Minibinder mutations against a spore coat protein U domain

The target was a spore coat protein U domain-containing protein from an Alphaproteobacteria bacterium: MRKYFLLSAVALLAATSANATTDYAEVTAKATIEVANTITCSDIDWTTTVIKQNNKAFTIDSTYPDVVPTDVISSDYGYISNYGTLVCEGIGANATANIPSSITLRAENGNTPLTVRPFSGAVVDEDGRFYAPTYLDVPEKVTAGNYEAKFTVTFTY

The starting binder had 66 residues: GGESYIKVIPITIEVPSNISKEEHRKTVRKIREFLEREFKPDSMIIHVEKKGDYFELKIFLNIIIN

Here is the predicted structure of the unmutated complex.
Amino acid sequence: MRKYFLLSAVALLAATSANATTDYAEVTAKATIEVANTITCSDIDWTTTVIKQNNKAFTIDSTYPDVVPTDVISSDYGYISNYGTLVCEGIGANATANIPSSITLRAENGNTPLTVRPFSGAVVDEDGRFYAPTYLDVPEKVTAGNYEAKFTVTFTY
Amino acid sequence: GGESYIKVIPITIEVPSNISKEEHRKTVRKIREFLEREFKPDSMIIHVEKKGDYFELKIFLNIIIN
């Protein structure tokens, strides 16, 4: 009868496997917009990013979707709609957006926050959609967590 | 035009969406490098939208006109 022996071997392998898979941080980042006007805008969403343990500080530039920072193991950067970009509908041609110069994203159990900064040169397309790309600044040795914030944008005509 | 200002040239390009993330980024890089070479823009925005079987790249070239 080897039933107990087999269970012991499986438990050992499971413990070993668990220790071998903890060398990275999964970071999910999202800035939820609170629009002061009657217009409709998307959140700024960076989705889940898998980052190497002991990462160096880096920045993700949402205008260059083909460039992935070295310490990123996995992300949807450049592969999904509107990555890291504020998109608003119905703004009108000559509106000026007033976006905070810095948005601090905090996780409930995170130590160092992430920062979202607006990219200058926001544009309006032929369909009247407003696009404001952003930078996401990730600190060194980032802690895994869901980083989020609420922020306000106003539009001046 | 006889005045100095920034002109924004919009370009829309469709690329396949049923490829790996790595191949998609290589494709976008080739497109960016081509546009940088041909237009020499002062800055560029590449915005990606997934449209089922393809990605729509909305590209905005900022060119200073003197």
């Amino acid at each position: 009868m080897r039933k107990y022996f087999l269970l012991s071997a499986v438990a050992l392998l499971a413990a070993t496997s668990a220790n071998a898979t903890t060398d990275y941080a999964e970071v999910t980042a999202k800035a939820t917009i609170e629009v002061a006007n009657t217009i409709t805008c998307s959140d700024i969403d960076w989705t889940t990013t898998v980052i190497k343990q002991n990462n160096k500080a880096f920045t993700i530039d949402s205008t260059y979707p083909d460039v992935v920072p070295t310490d990123v193991i996995s992300s949807d950067y450049g592969y999904i709609s509107n990555y890291g970009t504020l998109v608003c509908e119905g703004i009108g041609a000559n509106a000026t957006a007033n976006i905070p110069s810095s948005i601090t994203l905090r996780a409930e159990n995170g130590n160092t926050p992430l920062t979202v900064r607006p990219f200058s040169g926001a544009v309006v397309d032929e369909d009247g959609r407003f696009y404001a790309p952003t930078y996401l600044d990730v600190p060194e040795k980032v802690t895994a967590g869901n980083y989020e914030a609420k922020f306000t944008v106003t539009f001046t005509y | 035009g006889g005045e100095s200002y920034i002109k924004v040239i919009p370009i829309t390009i469709e690329v396949p969406s049923n490829i790996s993330k790595e191949e998609h980024r290589k494709t976008v890089r080739k497109i960016r490098e081509f546009l940088e070479r041909e237009f020499k823009p002062d800055s560029m925005i590449i915005h990606v939208e997934k449209k089922g079987d393809y990605f729509e790249l909305k590209i905005f070239l900022n060119i200073i006109i003197n």

The binder's first helix lay against target loops carrying Tyr64, Pro65, Asp66 and Ser75 to Tyr79. Its second strand made backbone hydrogen bonds to target Thr63, Ser81 and Asn82, while its third faced target Val123, Asp125 and Tyr131. All structures and effects here came from computational prediction, and real binding may differ. Each mutant was made from the incumbent, the best binder so far, and compared with it.

1. H47N and F60W changed neighbouring strands. His47 had hydrogen-bonded to target Asn82 and touched Thr85 and Tyr131; Phe60 had rested on target Val123, Asp125 and Tyr131. The pair was expected to help and was carried forward. Asn47 kept the hydrogen bond, and Trp60 met the same partners as before, perhaps covering them better with its larger ring.

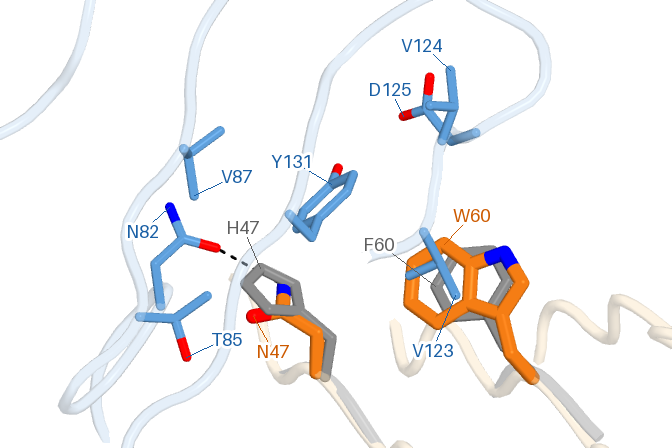
F60W and H47N beside target Asn82, Val123, Asp125 and Tyr131, with old side chains gray, new ones orange and target residues blue. The close-ups each come from a single predicted structure, whose polar contacts are dashed; only those that persist from model to model count as bonds in the text.

2. R25N and E36Q altered the helix. Arg25 had lain against target Asp66 and Val68 and hydrogen-bonded to the backbone of Ser75 and Tyr77; Glu36 had grazed target Tyr64. This mutant was expected to hurt binding. Asn25 only brushed target Tyr77, and Gln36 had no lasting partner. Asparagine was probably too short to bridge the loops as arginine had.

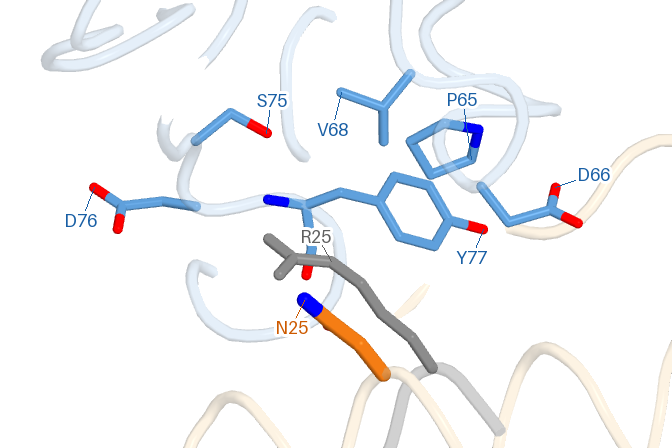
R25N near target Asp66, Val68, Ser75 and Tyr77.

3. R29Y replaced a helix arginine resting on target Asp66, and E49K replaced a strand glutamate salt-bridged to target Arg129. Together they were expected to hurt badly. Tyr29 still touched target Asp66, but Lys49 placed a positive charge near target Arg129. Turning attraction into repulsion was the likeliest cause, though losing Arg29's charge may have contributed.

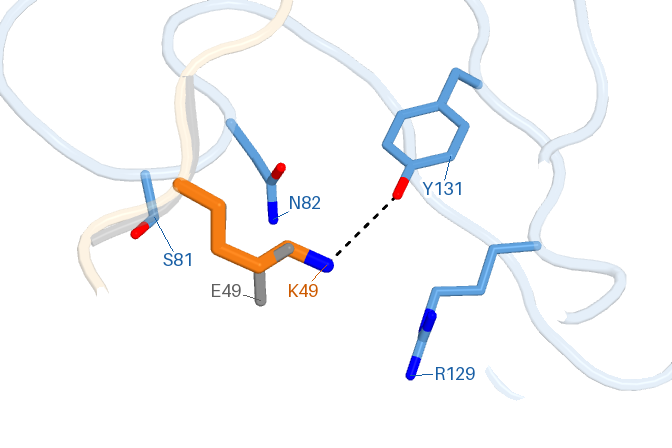
E49K near target Arg129 and Tyr131.

4. I19K changed a loop residue whose backbone bonded to target Tyr79, and V28I a helix residue touching target Asp66. These mutations were expected to help, and the mutant became the incumbent. Lys19 kept the backbone bond, while Ile28 also reached target Pro65. Its extra carbon plausibly filled space against the proline ring.

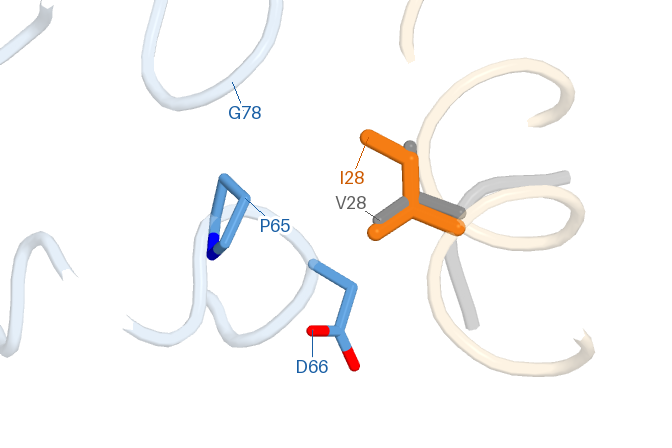
V28I beside target Pro65 and Asp66.

5. I28A shortened the side chain on target Pro65 and Asp66, and E36K replaced a glutamate that, in this incumbent, hydrogen-bonded to target Tyr64. The expected effect was to hurt binding severely. Ala28 touched target Tyr64 instead, Lys36 skimmed target Asp66, and binder Arg25 and Arg29 stopped packing against that aspartate. The helix seemed to have shifted, perhaps for lack of bulk at 28.

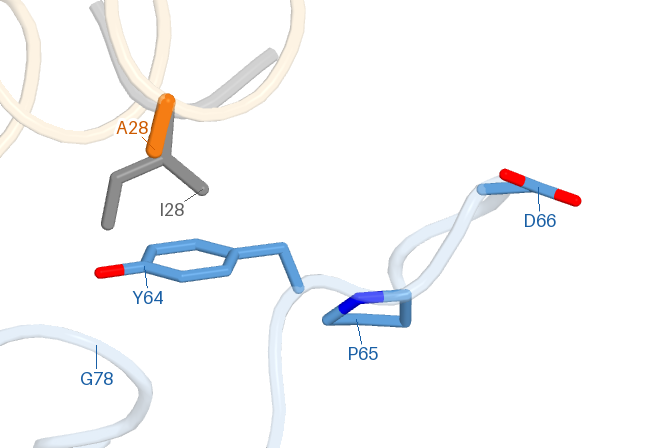
I28A near target Tyr64, Pro65 and Asp66.

6. E14K and I63F changed residues in the first and third strands, neither in regular contact with the target. Binding was expected to stay about the same, and the incumbent remained. Neither new side chain reached the target, which probably explained the tolerance.

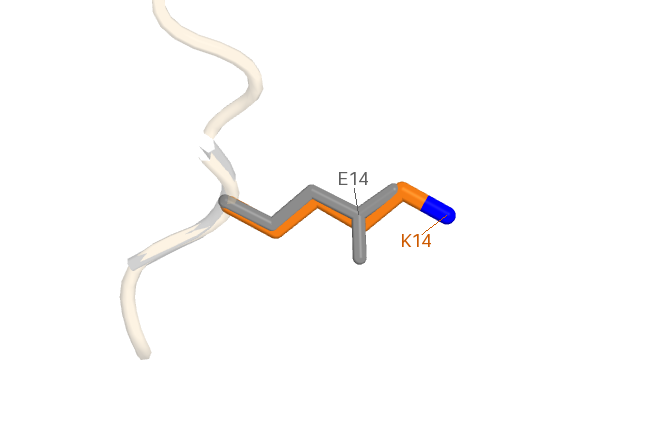
E14K, with no target residue close enough to show.

7. K19I, H24K and N47H came together. Lys19's backbone had bonded to target Tyr79; helix residue His24 had leaned on that tyrosine and bonded to the backbone of target Gly78; Asn47 had bonded to target Asn82. The combination was expected to hurt greatly. Ile19 and Lys24 lost touch with the target, His47 packed without its hydrogen bond, and binder Arg25 and Val48 lost bonds to the target backbone. Since the other mutations restored starting residues, suspicion fell on losing the His24 ring.

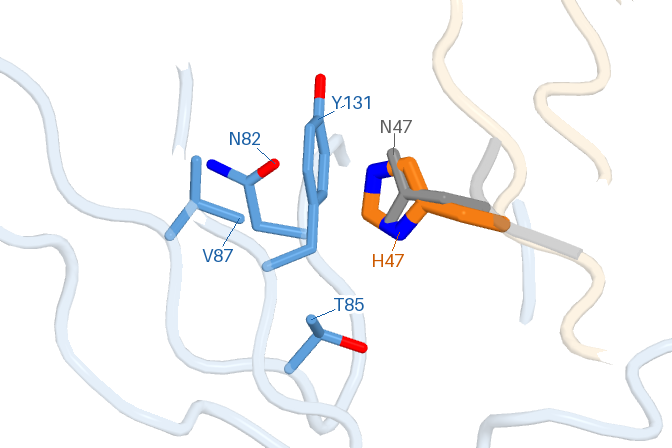
N47H near target Asn82, Thr85 and Tyr131.

8. K21N, R25H and R32M replaced basic helix residues. Lys21 had formed a salt bridge with target Asp76, Arg32 had done so with target Asp66, and Arg25 had bridged the loops. This was expected to hurt heavily. The mutant could not be placed reliably on the target, possibly because so much positive charge had gone from opposite the aspartates.

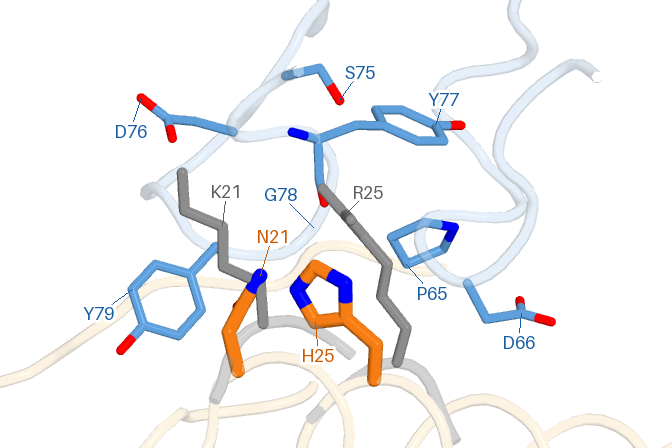
R25H and K21N, with the mutant overlaid on the incumbent's pose, near target Asp66, Ser75, Asp76 and Tyr79.

9. E14K was paired with N62L in the third strand; neither old residue had a lasting target partner. The mutant was expected neither to help nor to hurt, and was set aside. Lys14 stayed clear of the target, while Leu62 met target Phe119, a hydrophobic contact that apparently added little.

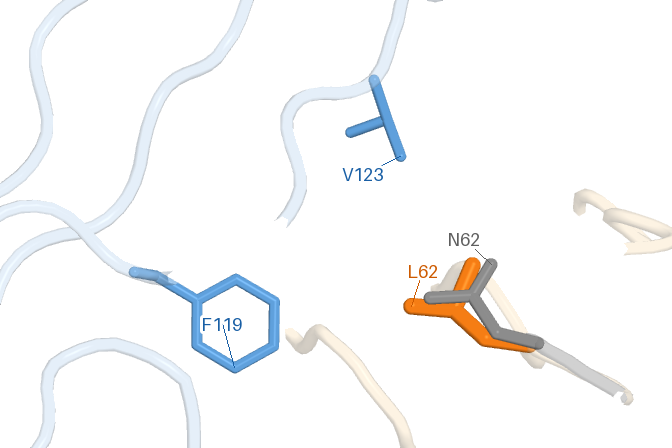
N62L near target Phe119 and Val123.

10. K21Y replaced the lysine that paired with target Asp76 and lay on Tyr79. I46S replaced a strand residue resting on target Pro65, its backbone bonded to target Thr63. These were expected to hurt considerably. No trustworthy binding arrangement emerged. Tyrosine could not supply the salt bridge and serine offered little nonpolar surface, so either could have been responsible.

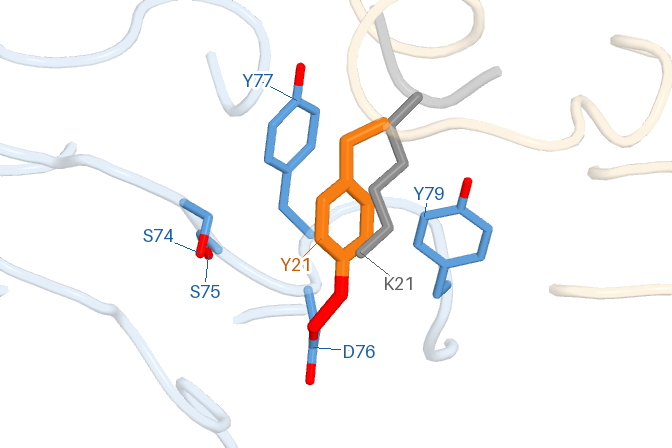
K21Y near target Asp76 and Tyr79.

11. S43K, N62L and I63F altered the second and third strands. Ser43 had grazed target Phe119, while Asn62 and Ile63 had no regular partners. The set was expected to help and gave the next incumbent. Lys43 lay against target Phe119 and hydrogen-bonded to the side chain and backbone of Ser120; Leu62 brushed target Val123, and Phe63 stayed clear. Lysine's reach was the likeliest benefit, although it was not tested alone.

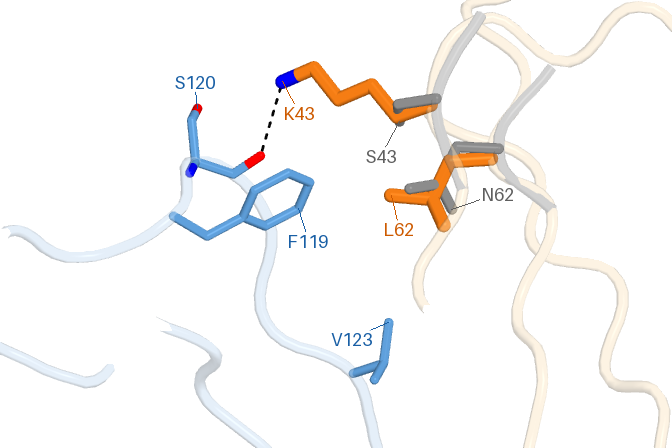
S43K and N62L near target Phe119, Ser120 and Val123.

12. M44R and V48H changed the second strand. Met44 had lightly touched target Thr63, Tyr64 and Phe119; Val48 had rested on target Pro65, its backbone bonded to Asn82. Little change in binding was expected, so the incumbent stayed. Arg44 and His48 bonded to the backbone of target Thr63 and Ile80, respectively. These gains may have been offset by lost packing of binder positions 28 and 48 on the proline.

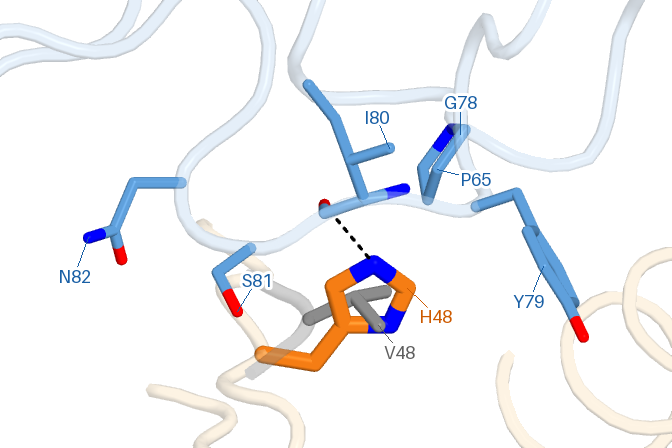
V48H near target Pro65, Ile80 and Asn82.

13. H24I replaced the histidine on target Gly78 and Tyr79, and R32M the arginine on target Tyr64 and Asp66. They were expected to hurt markedly. Ile24 touched target Gly78 without a hydrogen bond, and Met32 met target Tyr64 and Pro65 without a salt bridge. Nonpolar contact seemed a poor substitute for these polar anchors.

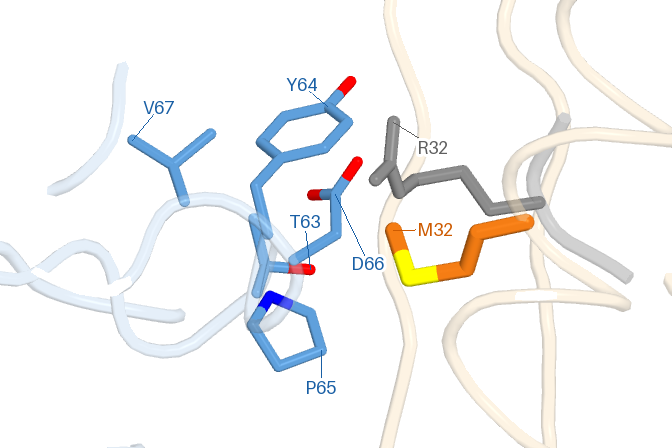
R32M near target Tyr64, Pro65 and Asp66.

14. V48D changed the valine on target Pro65, and L62I the leucine skimming target Val123. Both together were expected to hurt sharply. Asp48 kept the backbone bond to target Asn82 but left the proline, and Ile62 lost contact. Since neutral histidine had been tolerated at 48, the likely problem was negative charge in a largely nonpolar spot.

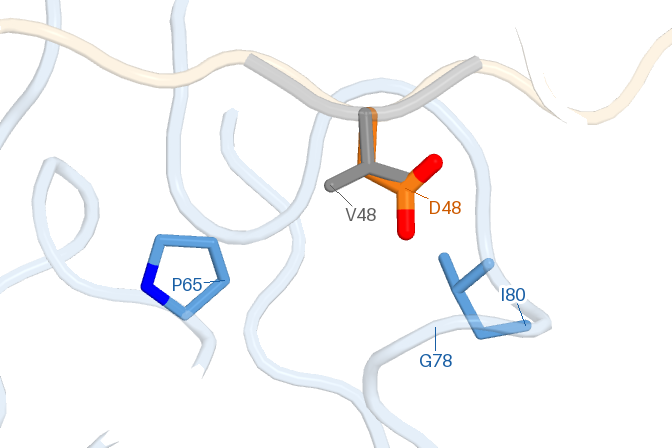
V48D near target Pro65, Gly78 and Ile80.

15. H24A, N47H and W60F changed the residues facing target Gly78 and Tyr79, target Asn82, and the target's Val123 patch, respectively. This mutant was expected to hurt binding substantially. Ala24 and His47 lacked their predecessors' hydrogen bonds, while Phe60 kept the same partners. As in mutant 7, the Val48 backbone bond to target Asn82 disappeared, suggesting that His24, Asn47 or both helped seat the strand.

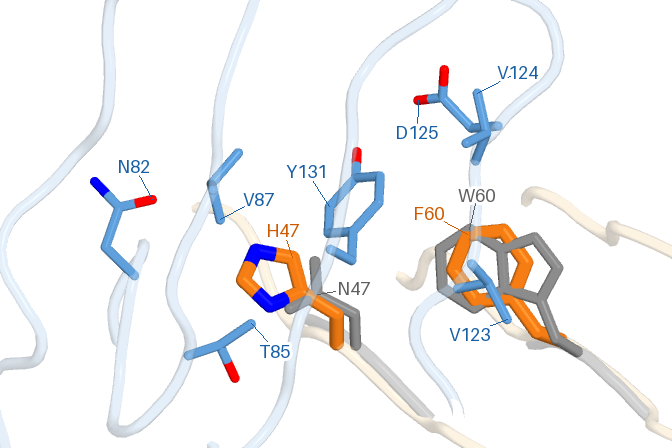
W60F and N47H near target Asn82, Thr85, Val123 and Tyr131.

16. I28H replaced the isoleucine on target Pro65 and Asp66, and W60F the tryptophan on target Val123, Asp125 and Tyr131. The pair was expected to hurt a great deal. Phe60 retained those partners, but His28 bonded to target Tyr77 instead, and binder His24 and Arg25 each lost a bond to the target backbone. A polar ring probably fitted poorly beside the proline.

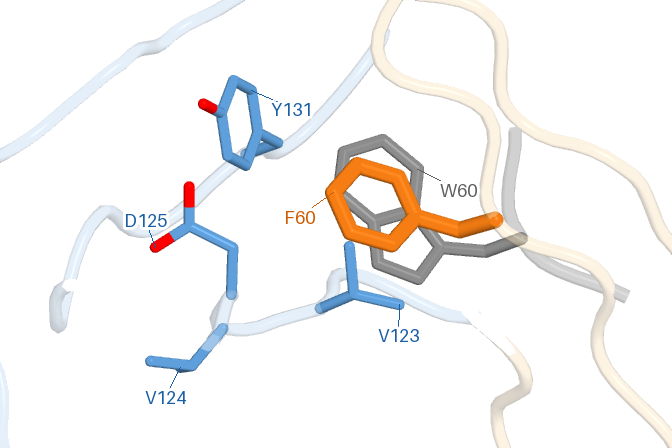
W60F near target Val123, Asp125 and Tyr131.

17. K43S, V48P and W60F replaced residues on target Phe119 and Ser120, target Pro65, and the target's Val123 patch, respectively. Their expected effect was to hurt binding. Ser43 could not reach target Ser120, whereas Pro48 and Phe60 kept the earlier contacts. The lost lysine bonds, the smaller ring and proline's poor fit in strands could each have mattered.

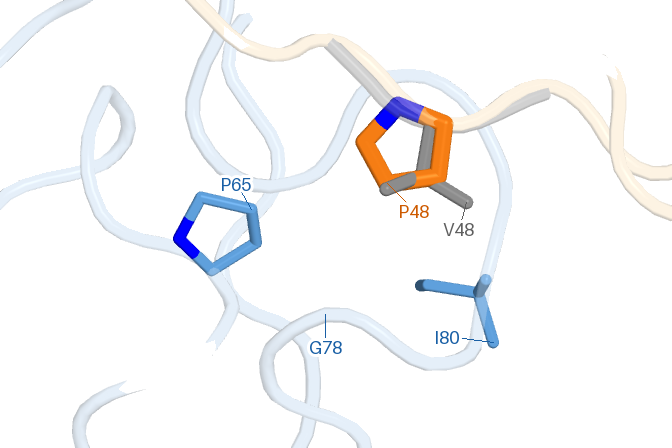
V48P near target Pro65, Gly78 and Ile80.

18. K21M and R32L replaced the helix residues salt-bridged to target Asp76 and Asp66. The exchange was expected to hurt severely. Met21 still lay on target Tyr79 and Leu32 on target Tyr64, but the salt bridges were gone. Packing on the tyrosines was apparently insufficient without positive charge.

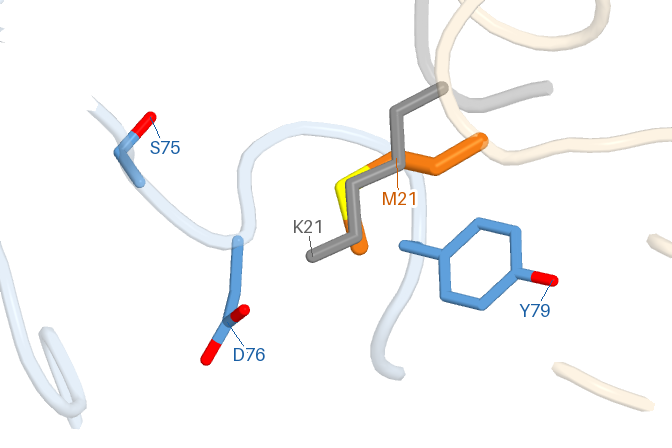
K21M near target Asp76 and Tyr79.

19. W60F changed the tryptophan on target Val123, Asp125 and Tyr131, and F63Y a residue with no regular target contact. This was expected to hurt, and the incumbent was kept. Phe60 had the same partners and Tyr63 had none, so the contacts did not explain the loss. Poorer coverage by the smaller ring was plausible.

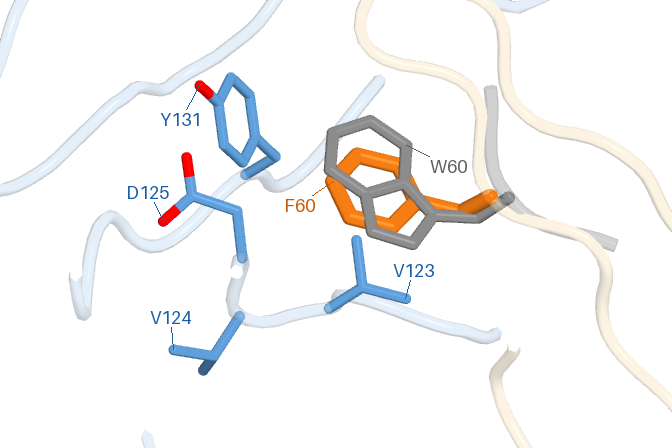
W60F beside target Val123, Asp125 and Tyr131.

The best design was mutant 11, carrying I19K, V28I, S43K, H47N, F60W, N62L and I63F. It had a confidently modelled interface and was expected to bind far better than the start: GGESYIKVIPITIEVPSNKSKEEHRKTIRKIREFLEREFKPDKMIINVEKKGDYFELKIWLLFIIN

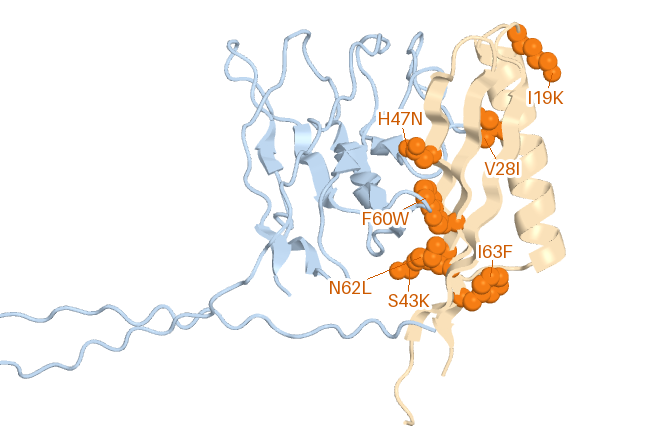
The final complex, with the target pale blue, the binder pale orange and side chains differing from the start as orange spheres.

Although mutations always came in groups, the predictions favored a consistent pattern. On the binder's helix, they favored long, positive side chains: Lys21 for target Asp76, and Arg25 and Arg32 around target Asp66. His24 supplied both a ring for target Tyr79 and a hydrogen bond to Gly78, while Ile28 offered branched, nonpolar bulk for target Pro65.

On the strands, they favored backbone pairing from binder Ile46 and Val48 to target Thr63 and Asn82, with uncharged side chains near the proline. Lys43 suited target Phe119 and Ser120, compact Asn47 suited target Asn82, Glu49 complemented target Arg129, and the broad ring of Trp60 covered target Val123 and Tyr131. The predictions argued against neutralizing the helix's basic residues, replacing His24, putting small or polar residues at 28, and placing negative charge at 48 or positive charge at 49.